# Antibody swaps against the protein O27280

Target, UniProt O27280: MDSMNVPEVLEIKRIVEESESVKTFIFSWDFRREVRPGQFVMVWDFRDEKPMSVSLIDPVRSEIGISIRRVGEFTDRVHGLSEGDLLGIRGPYGRGFELMGRDILLVGGGIGMAPLAALADEATARGMRVDALVAARTADELLFLDRLEAAGVNISTCTDDGSCGFKGFAHERLLTLEENHDMAAVCGPEPMMFQVMRILDERDVPAQLSLERYMKCAVGICGQCCLDDTGFRVCAEGPVFWSQELSRVREFGRYRRDPAGRRVPW

Starting antibody Fv, with each chain numbered sequentially: VH: QVQLQQSGPGLVKPSQTLSLTCAISGDSVSSDSAAWNWIRQSPSRGLEWLGRTYYTSKWYNDYAVSVKSRITINPDTSKNQFSLQLNSVTPEDTAVYYCAREYPGDYYGMDVWGQGTLVTVSS VL: QSVLTQPPSASGTPGQRVTISCSGSSSNIGSYYVYWYQQLPGTAPKLLIYGNNWRPSGVPDRFSGSKSGTSASLAITGLQAEDEADYYCQSYDSSLSGYVFGGGTKLTVL

Modelled complex:
Amino acid sequence: MDSMNVPEVLEIKRIVEESESVKTFIFSWDFRREVRPGQFVMVWDFRDEKPMSVSLIDPVRSEIGISIRRVGEFTDRVHGLSEGDLLGIRGPYGRGFELMGRDILLVGGGIGMAPLAALADEATARGMRVDALVAARTADELLFLDRLEAAGVNISTCTDDGSCGFKGFAHERLLTLEENHDMAAVCGPEPMMFQVMRILDERDVPAQLSLERYMKCAVGICGQCCLDDTGFRVCAEGPVFWSQELSRVREFGRYRRDPAGRRVPW
Amino acid sequence: QVQLQQSGPGLVKPSQTLSLTCAISGDSVSSDSAAWNWIRQSPSRGLEWLGRTYYTSKWYNDYAVSVKSRITINPDTSKNQFSLQLNSVTPEDTAVYYCAREYPGDYYGMDVWGQGTLVTVSS
Amino acid sequence: QSVLTQPPSASGTPGQRVTISCSGSSSNIGSYYVYWYQQLPGTAPKLLIYGNNWRPSGVPDRFSGSKSGTSASLAITGLQAEDEADYYCQSYDSSLSGYVFGGGTKLTVL
């Protein structure tokens, strides 16, 4: 039996409040097991199990961090936990981000900054120049700014309401930025990622985008995470995809599917 | 600078116990960031991990399945060293034995090695 | 038999690029980090690569590691005479609950 496919019960070592609605839960981790930025874990609260992106990878302290936004019943229960409480973790799963070149652009919306924060740490440790465009609806929803600044990341911000940085959407801010990156990594609301992908494609910037879909097995068996048109399983072939892979997916950026498989608008 | 100095007899008779010691300078055997390993090398088997000892809230040992019934690795905090005992040896246990530090944590590999000790098992 | 499979030998001339493969399974390389060690004749192994592709301080940048699926590779560019050594890959194996090494590759510099 592969231990990665059975939840390991871990103690919450620390909790970091990133915003009013986002907490990072930190666990001890056996770094003989590989974990990469862009991969996800299944978090089990002994009632339900949900996929969450890894946001902190710290081999020096033997720690991983998982950032969770309060959006419903499961995440409300997890946000009610304290240091010393237990959660089940299985994984990591999925394809992580691949770094290339010397200059990387990160474009993150809301909680989508979580896996990009982990990628920023790796990129800076490898001596890359990192620019990050951090987007949210309001200033108090901008995530990881202090952490990114401490890592030496060059930060641009945008907010829908203009309360911090550029007033507008991430893709609008992106049009005003320099086009000299070797690659980009994008994670956030799917409509934002679609618009950002189009701009990056026109600029010939190789881009990787991290998608979210409903997941049940996380190992590619049940098909609940499949993309229309291609049959790619987000949990197996993704969640990180190259922009050229996504350009063939008409679903991307236009609609989503609920857990019963019905189309719903964005 | 961390150094590992090995000691112990180089000749052991079959069915007896192989016993080696690794003395640590520049670090502590009880460091909560390090694990202390024994590895052996022979022409027929190549490099073979035998086990490790390490301290967090208490002492732990991990042993290779192939030797688990015969091996003991013990720390000695007063002498700042750790030892290998391998019981009931046979000529197949003839090898160069190494101690090695794994630091920091499990991610960074075995960064410091002892000089090696050839142990011959022969009557 | 070694759990991780390496070619028993490799060769190259000074200045060339040489690669050394390391083949495993989902219970080791597929899920766990890969390490590489260099062993010069008559000496203990020396850590060359950790975490798939990181170099410790003091290891020249002409050494690089990579990993794809259940296989890993060590690349040496600008081959030099002092690179003549034995090279071992290492990982963890969940089915054996322990560290595992490749059988080693003797690199000859022609």
């Amino acid at each position: 039996m592969d231990s990665m496919n059975v939840p390991e019960v871990l103690e919450i070592k620390r909790i970091v409040e990133e915003s009013e609605s986002v907490k990072t839960f930190i666990f001890s981790w056996d770094f003989r097991r590989e974990v990469r930025p862009g991969q996800f874990v299944m978090v089990w609260d002994f009632r339900d199990e949900k996929p969450m992106s890894v946001s902190l990878i710290d081999p020096v302290r033997s720690e991983i961090g998982i950032s969770i936004r309060r959006v419903g019943e499961f995440t409300d229960r997890v946000h009610g936990l304290s240091e010393g409480d237990l959660l089940g973790i299985r994984g990591p799963y999925g394809r992580g981000f691949e770094l290339m070149g010397r200059d990387i652009l990160l474009v993150g919306g809301g909680i989508g900054m979580a896996p990009l924060a982990a990628l920023a740490d790796e990129a800076t440790a490898r001596g890359m120049r990192v620019d990050a465009l951090v987007a949210a609806r309001t200033a108090d929803e901008l995530l990881f700014l202090d952490r990114l600044e401490a890592a030496g990341v060059n930060i641009s911000t945008c907010t829908d309401d203009g309360s911090c940085g550029f007033k507008g959407f991430a893709h609008e801010r992106l049009l005003t930025l320099e086009e000299n990156h070797d690659m980009a990594a994008v994670c956030g609301p799917e409509p934002m990622m679609f618009q950002v992908m189009r701009i990056l494609d026109e600029r010939d910037v190789p881009a990787q985008l991290s998608l979210e879909r409903y997941m049940k097995c996380a190992v590619g068996i049940c098909g609940q995470c499949c993309l229309d048109d291609t049959g790619f399983r987000v949990c197996a072939e993704g969640p990180v995809f190259w922009s050229q892979e996504l350009s063939r997916v008409r679903e991307f950026g236009r609609y989503r599917r609920d857990p019963a498989g019905r189309r719903v608008p964005w | 600078q961390v150094q590992l100095q090995q000691s112990g007899p180089g000749l052991v008779k079959p069915s007896q116990t192989l016993s080696l010691t690794c003395a640590i300078s520049g670090d502590s055997v009880s460091s909560d960031s390090a694990a202390w390993n024994w590895i052996r090398q022979s022409p027929s088997r190549g490099l073979e991990w035998l086990g490790r000892t390490y301290y967090t809230s208490k002492w732990y040992n991990d042993y290779a399945v192939s030797v688990k019934s015969r091996i003991t690795i013990n720390p000695d905090t007063s002498k700042n060293q750790f030892s290998l005992q391998l019981n009931s040896v046979t000529p197949e246990d003839t090898a160069v034995y190494y101690c090695a530090r794994e630091y920091p944590g499990d991610y960074y590999g075995m960064d410091v090695w002892g000089q090696g000790t050839l142990v011959t098992v022969s009557s | 038999q070694s759990v991780l499979t390496q070619p028993p030998s490799a060769s190259g001339t000074p200045g060339q690029r040489v690669t050394i493969s390391c083949s495993g399974s989902s219970s080791n390389i597929g899920s766990y980090y890969v390490y590489w060690y260099q062993q010069l004749p008559g000496t203990a192994p020396k850590l060359l690569i950790y975490g798939n592709n990181w170099r410790p301080s003091g290891v020249p940048d002409r050494f690089s590691g990579s990993k794809s699926g259940t296989s890993a590779s060590l690349a040496i560019t600008g081959l030099q005479a002092e690179d003549e050594a034995d090279y071992y890959c290492q990982s963890y194996d969940s089915s054996l609950s322990g560290y595992v090494f490749g059988g080693g590759t003797k690199l000859t510099v022609l």

All structures here are modelled, and every effect on binding is a prediction rather than a measurement.

## 1. Light-chain S94N

Swapping light-chain S94 for asparagine leaves predicted binding essentially unchanged. In CDR-L3, the serine has no stable partner, and the asparagine only grazes target S3 and M4. Elsewhere, heavy-chain Y107 loses its contact with target F31. The starting sequence remains the working design.

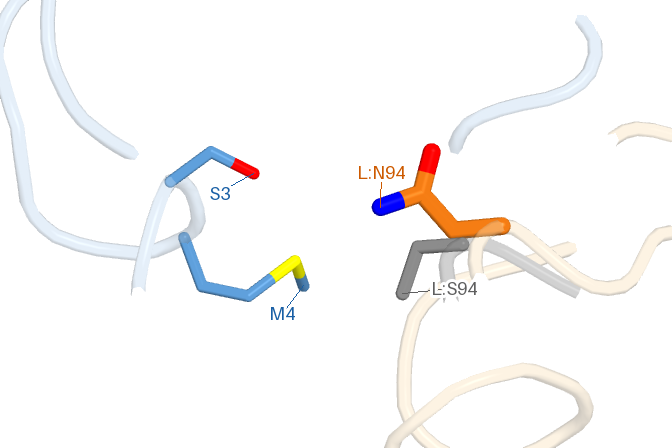
Light-chain S94N beside target S3 and M4, with the old side chain gray, the new one orange and the target residues blue. Each close-up shows one of several predicted models, with close polar atoms joined by dashes; the discussion ignores those that don't recur across predictions.

## 2. Light-chain Y33H and Y92E

With light-chain Y33H and Y92E, the modelled interaction gets much weaker, and both swaps are dropped. Light-chain Y33, in CDR-L1, lies against target F31, R33 and E34 and hydrogen-bonds to the backbone of target R32 and V35. Light-chain Y92, in CDR-L3, rests against target R32.

The variant cannot be placed reliably on the target, so its contacts are unknown. Losing the tyrosines plausibly disrupts the fit around this target loop, but neither swap can be blamed individually.

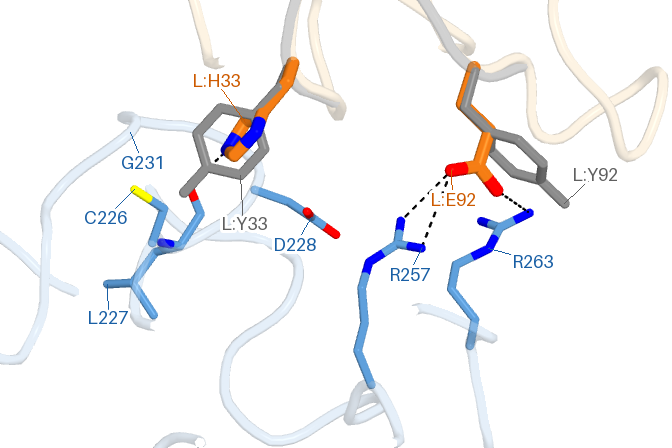
Light-chain Y33H and Y92E, with the old binder overlaid on the new pose, near target C226, L227, D228, G231, R257 and R263.

## 3. Heavy-chain G105R and light-chain W54Q

Pairing heavy-chain G105R with light-chain W54Q probably reduces predicted binding, so the working design stays as it is. The CDR-L2 tryptophan covers target A125 and R126 on a helix, whereas glutamine only brushes R126. In CDR-H3, position 105 trades a glancing contact with target S62 for one with P59, and heavy-chain Y108 comes away from target P59 and V60. Lost aromatic packing is a reasonable explanation, although this variant alone cannot separate the swaps.

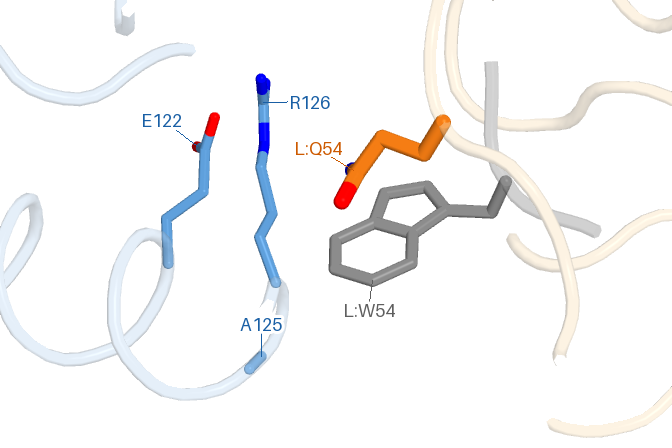
Light-chain W54Q beside target E122, A125 and R126.

## 4. Heavy-chain G105R

Heavy-chain G105R alone improves predicted binding and enters the working design. The contacts do not explain why: the glycine only skims target S62, and the arginine finds no lasting partner. Target F31 now meets heavy-chain D106 instead of Y107, so replacing a flexible glycine may subtly reshape CDR-H3. The result also points to light-chain W54Q as the likely liability in variant 3.

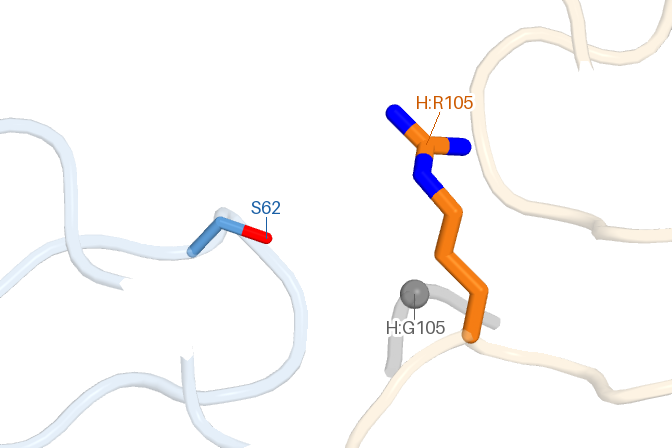
Heavy-chain G105R near target S62.

## 5. Light-chain W54R

Predicted affinity falls sharply with light-chain W54R, and the tryptophan stays. A broad ring lying on target A125 and R126 gives way to a positive charge beside the positive R126. Light-chain N53 loses its hydrogen bond to that arginine and heavy-chain Y108 leaves target V60, although light-chain S31 gains contact with target M4. Lost packing and charge repulsion probably both contribute.

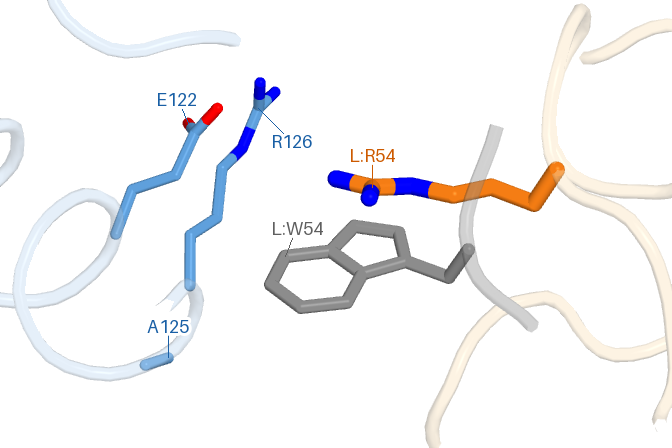
Light-chain W54R beside target E122, A125 and R126.

## 6. Heavy-chain D62E and light-chain W54R

Combining heavy-chain D62E with light-chain W54R is predicted to be harmful, and the pair is set aside. At heavy-chain framework position 62, aspartate hardly reaches target R32, while glutamate forms a salt bridge with it. Heavy-chain D106 also gains a backbone hydrogen bond to that residue.

Light-chain R54 finds a salt bridge with target E122 but sits near the positive target R36 and R126. The tryptophan's packing is gone, as are the links from light-chain N53 to target R126 and heavy-chain Y108 to target V60. The new bonds apparently cannot cover these costs.

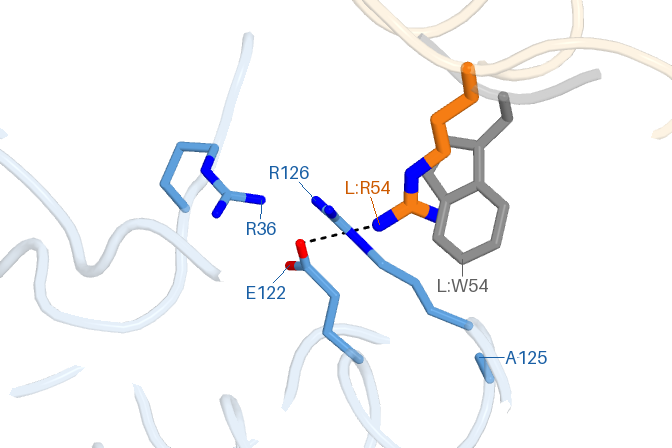
Light-chain W54R among target R36, E122, A125 and R126.

## 7. Light-chain W54R and S94N

Light-chain W54R together with S94N greatly reduces predicted binding, and neither is kept. No dependable bound arrangement emerges, so the new side chains cannot be assigned partners. Because light-chain S94 has no firm contact to lose, removing the tryptophan from target A125 and R126 is the likelier cause, in line with variant 5.

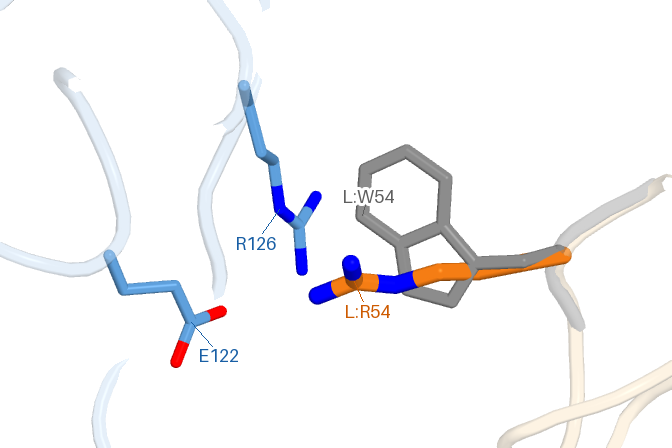
Light-chain W54R near target E122 and R126, with the old binder overlaid on the new pose.

## 8. Heavy-chain D62E

The modelled interaction gets slightly stronger with heavy-chain D62E alone, which joins G105R in the working design. Glutamate keeps aspartate's charge and adds a methylene group. That extra reach appears to turn a marginal contact with target R32 into a salt bridge, showing how a framework residue can take part in an interface.

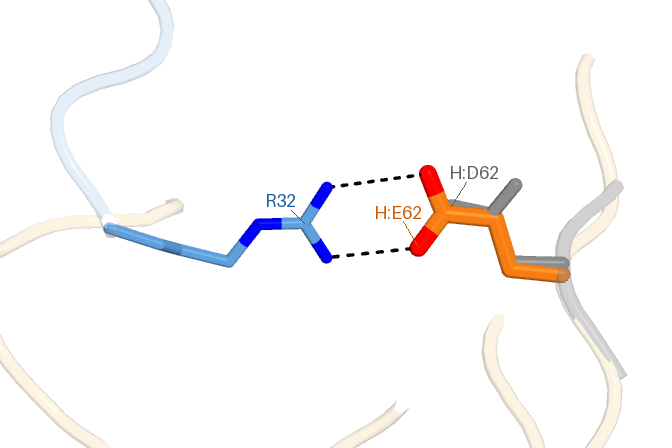
Heavy-chain D62E beside target R32.

## 9. Light-chain N53D, W54R and S94Y

Predicted binding is about the same after the light-chain swaps N53D, W54R and S94Y, so none is adopted. Light-chain R54 again gives up the ring's packing and faces the like charge of target R126. Next door, however, light-chain D53 makes a salt bridge to R126 where asparagine made a hydrogen bond.

Light-chain Y94 hydrogen-bonds to target S3, which the serine only grazed, and leans on S3 and M4. Light-chain Y32 also reaches target M4. Together these gains may offset the loss of the tryptophan.

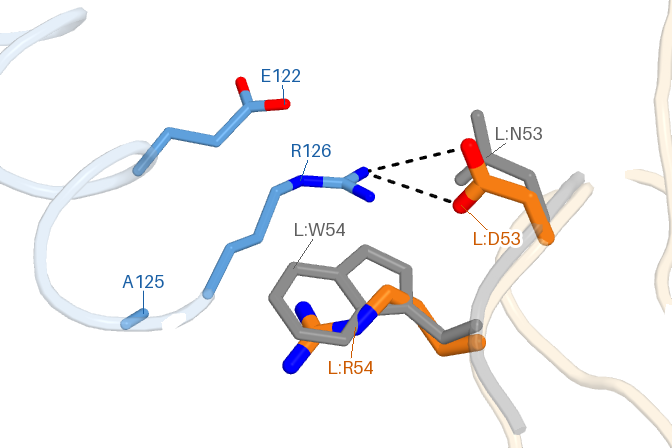
Light-chain W54R and N53D beside target E122, A125 and R126.

## 10. Light-chain W54R and S94N with heavy-chain E62 present

On the current working design, light-chain W54R plus S94N is predicted to be roughly harmless, but brings no gain and is not retained. Light-chain R54 still sits near target R126, and light-chain N53 loses its hydrogen bond there. In return, light-chain N94 hydrogen-bonds to target D2 and S3, light-chain S31 engages target R33, and light-chain Y32 meets target M4.

This sequence differs from variant 7 only by heavy-chain D62E. Perhaps that salt bridge steadies the complex enough for compensating contacts to form. The same swaps can fare very differently on different backgrounds.

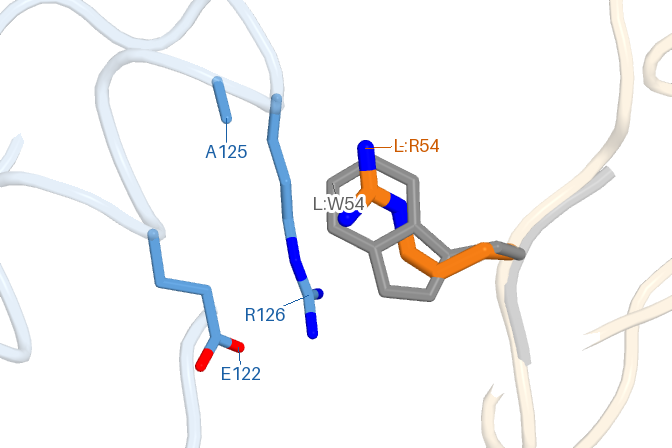
Light-chain W54R with target E122, A125 and R126.

## 11. Light-chain Y35W, N53D and S94N

Predicted affinity rises slightly with light-chain Y35W, N53D and S94N, and all three pass into the working design. In CDR-L1, the larger W35 reaches target R32, whereas the tyrosine had no consistent contact. Light-chain D53 turns a hydrogen bond with target R126 into a salt bridge, this time with the neighboring tryptophan intact. Light-chain N94 converts a faint touch on target S3 into a hydrogen bond.

Each change is chemically sensible, but the credit belongs to the group. S94N alone made no clear difference on the starting design.

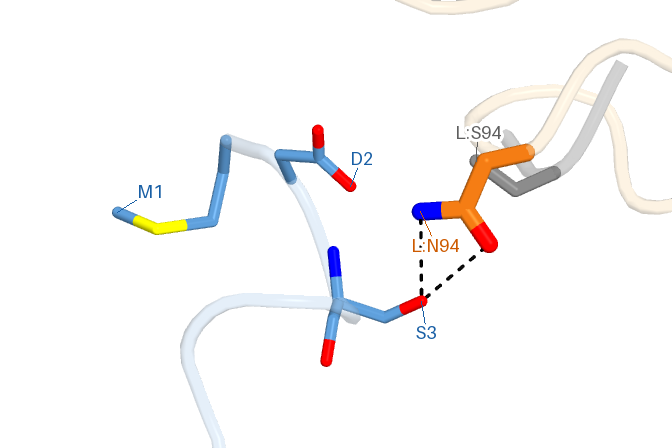
Light-chain S94N beside target M1, D2 and S3.

## 12. Light-chain W35Y, W54R and Y99E

The light-chain combination W35Y, W54R and Y99E is expected to hurt binding badly and is discarded. In the working design, light-chain W35 and Y99, the latter in CDR-L3, both press against target R32, while light-chain W54 covers target A125 and R126.

Glutamate might seem a natural partner for an arginine, but the variant has no trustworthy placement in which to check this. Disturbing aromatic contacts at both the loop and the helix is a plausible cause.

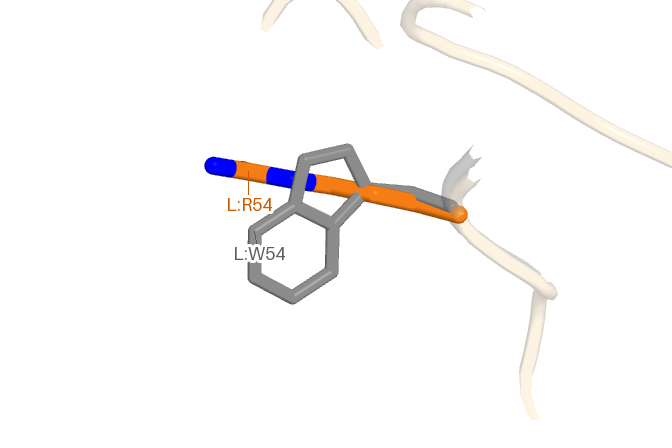
Light-chain W54R, with the old binder overlaid on the new pose and no target residue close enough to draw.

## 13. Heavy-chain D106Y with light-chain Y33R and W54E

The modelled interaction becomes far weaker with heavy-chain D106Y and light-chain Y33R and W54E, so the working design stands. Although close to the negative target D30, heavy-chain D106 now lies against target F31 and R32 and forms a salt bridge with the latter. Light-chain Y33 spans target F31 through V35, and light-chain W54 rests on the helix.

The variant's position on the target is too uncertain to interpret. It removes a salt-bridging acid and both rings at once, and any of these losses could matter.

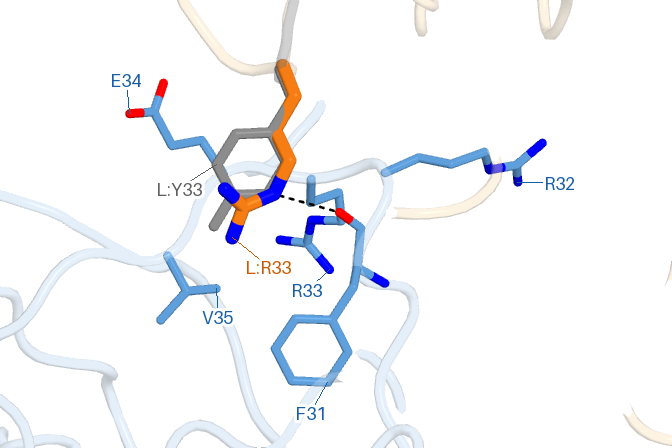
Light-chain Y33R with target F31, R32, R33, E34 and V35.

## 14. Heavy-chain P104S with light-chain W35Y and W54R

Predicted binding is reduced by heavy-chain P104S with light-chain W35Y and W54R, and none carries forward. The CDR-H3 proline has no regular partner, and serine only skims target P59 and V60. Light-chain Y35 gives up the contact with target R32. Light-chain R54 hydrogen-bonds to the backbone of target A125 and lies along R126, which still brings like charges together.

Contacts also disappear between heavy-chain D106 and target F31, heavy-chain Y108 and target P59, and light-chain S31 and target M4. The cost may therefore be spread across the interface.

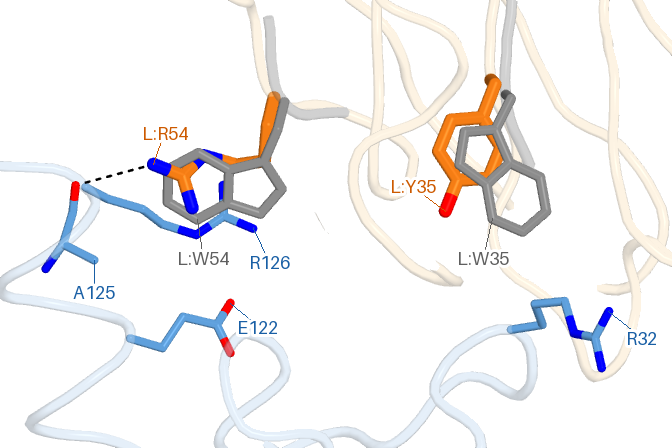
Light-chain W54R and W35Y with target R32, E122, A125 and R126.

## 15. Heavy-chain R105S with light-chain W35Y and W54R

Predicted affinity falls when heavy-chain R105S accompanies light-chain W35Y and W54R, so this variant is also dropped. Unlike the arginine, heavy-chain S105 hydrogen-bonds to the backbone of target P59. However, light-chain Y35 leaves target R32 and only brushes F31, which heavy-chain D106 no longer contacts. Light-chain R54 again bonds to the target A125 backbone while lying against the like-charged R126. The added hydrogen bonds seem insufficient to repay the combined losses.

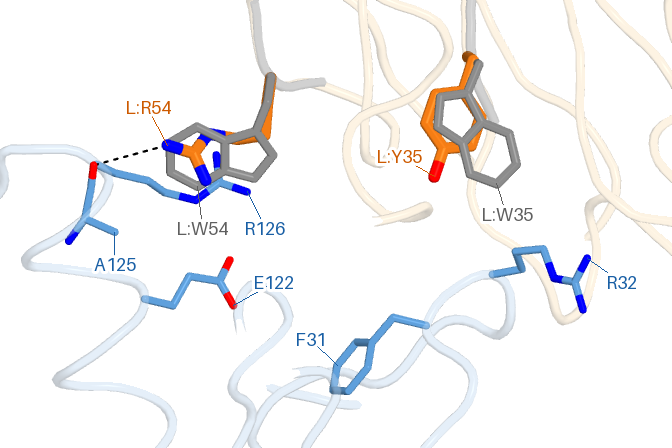
Light-chain W54R and W35Y with target F31, R32, E122, A125 and R126.

## The resulting design

The best design overall is variant 11, carrying heavy-chain G105R and D62E and light-chain Y35W, N53D and S94N. Its predicted binding is greatly improved over the start, and its interface is modelled with confidence.

Final sequence: VH: QVQLQQSGPGLVKPSQTLSLTCAISGDSVSSDSAAWNWIRQSPSRGLEWLGRTYYTSKWYNEYAVSVKSRITINPDTSKNQFSLQLNSVTPEDTAVYYCAREYPRDYYGMDVWGQGTLVTVSS VL: QSVLTQPPSASGTPGQRVTISCSGSSSNIGSYYVWWYQQLPGTAPKLLIYGNDWRPSGVPDRFSGSKSGTSASLAITGLQAEDEADYYCQSYDNSLSGYVFGGGTKLTVL

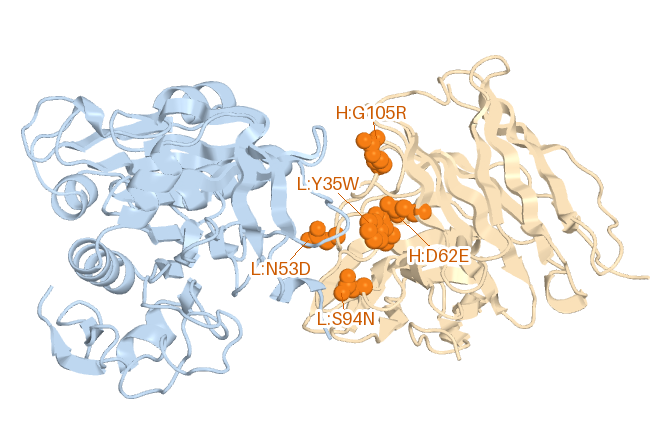
The whole final complex, with the target pale blue, the binder pale orange and the side chains that differ from the start as orange spheres.

## What this target wants from a binder

The predictions favor aromatic and acidic side chains around target R32. Light-chain Y32, Y33, W35, Y92 and Y99 supply the rings, while heavy-chain E62 and D106 supply salt bridges. Along the same loop, light-chain S31 and Y33 bond to the target backbone, and target E34 pairs with the polar light-chain N52 and positive K67.

At the helix bearing target A125 and R126, they favor tryptophan at light-chain 54 and accommodate aspartate at 53. Heavy-chain Y107 and Y108 cover the target P59 and V60 patch, and light-chain N94 offers target S3 a hydrogen bond of uncertain individual value. Arginine is preferred to glycine at heavy-chain 105, despite having no direct partner.

The predictions argue against arginine at light-chain 54, which at best breaks even when contacts are gained elsewhere. They also disfavor combinations that replace the tyrosines at light-chain 33, 92 or 99 with charged or smaller polar residues, although none of those swaps is tested alone. Overall, they favor keeping the existing aromatic contacts and adding complementary charges beside them.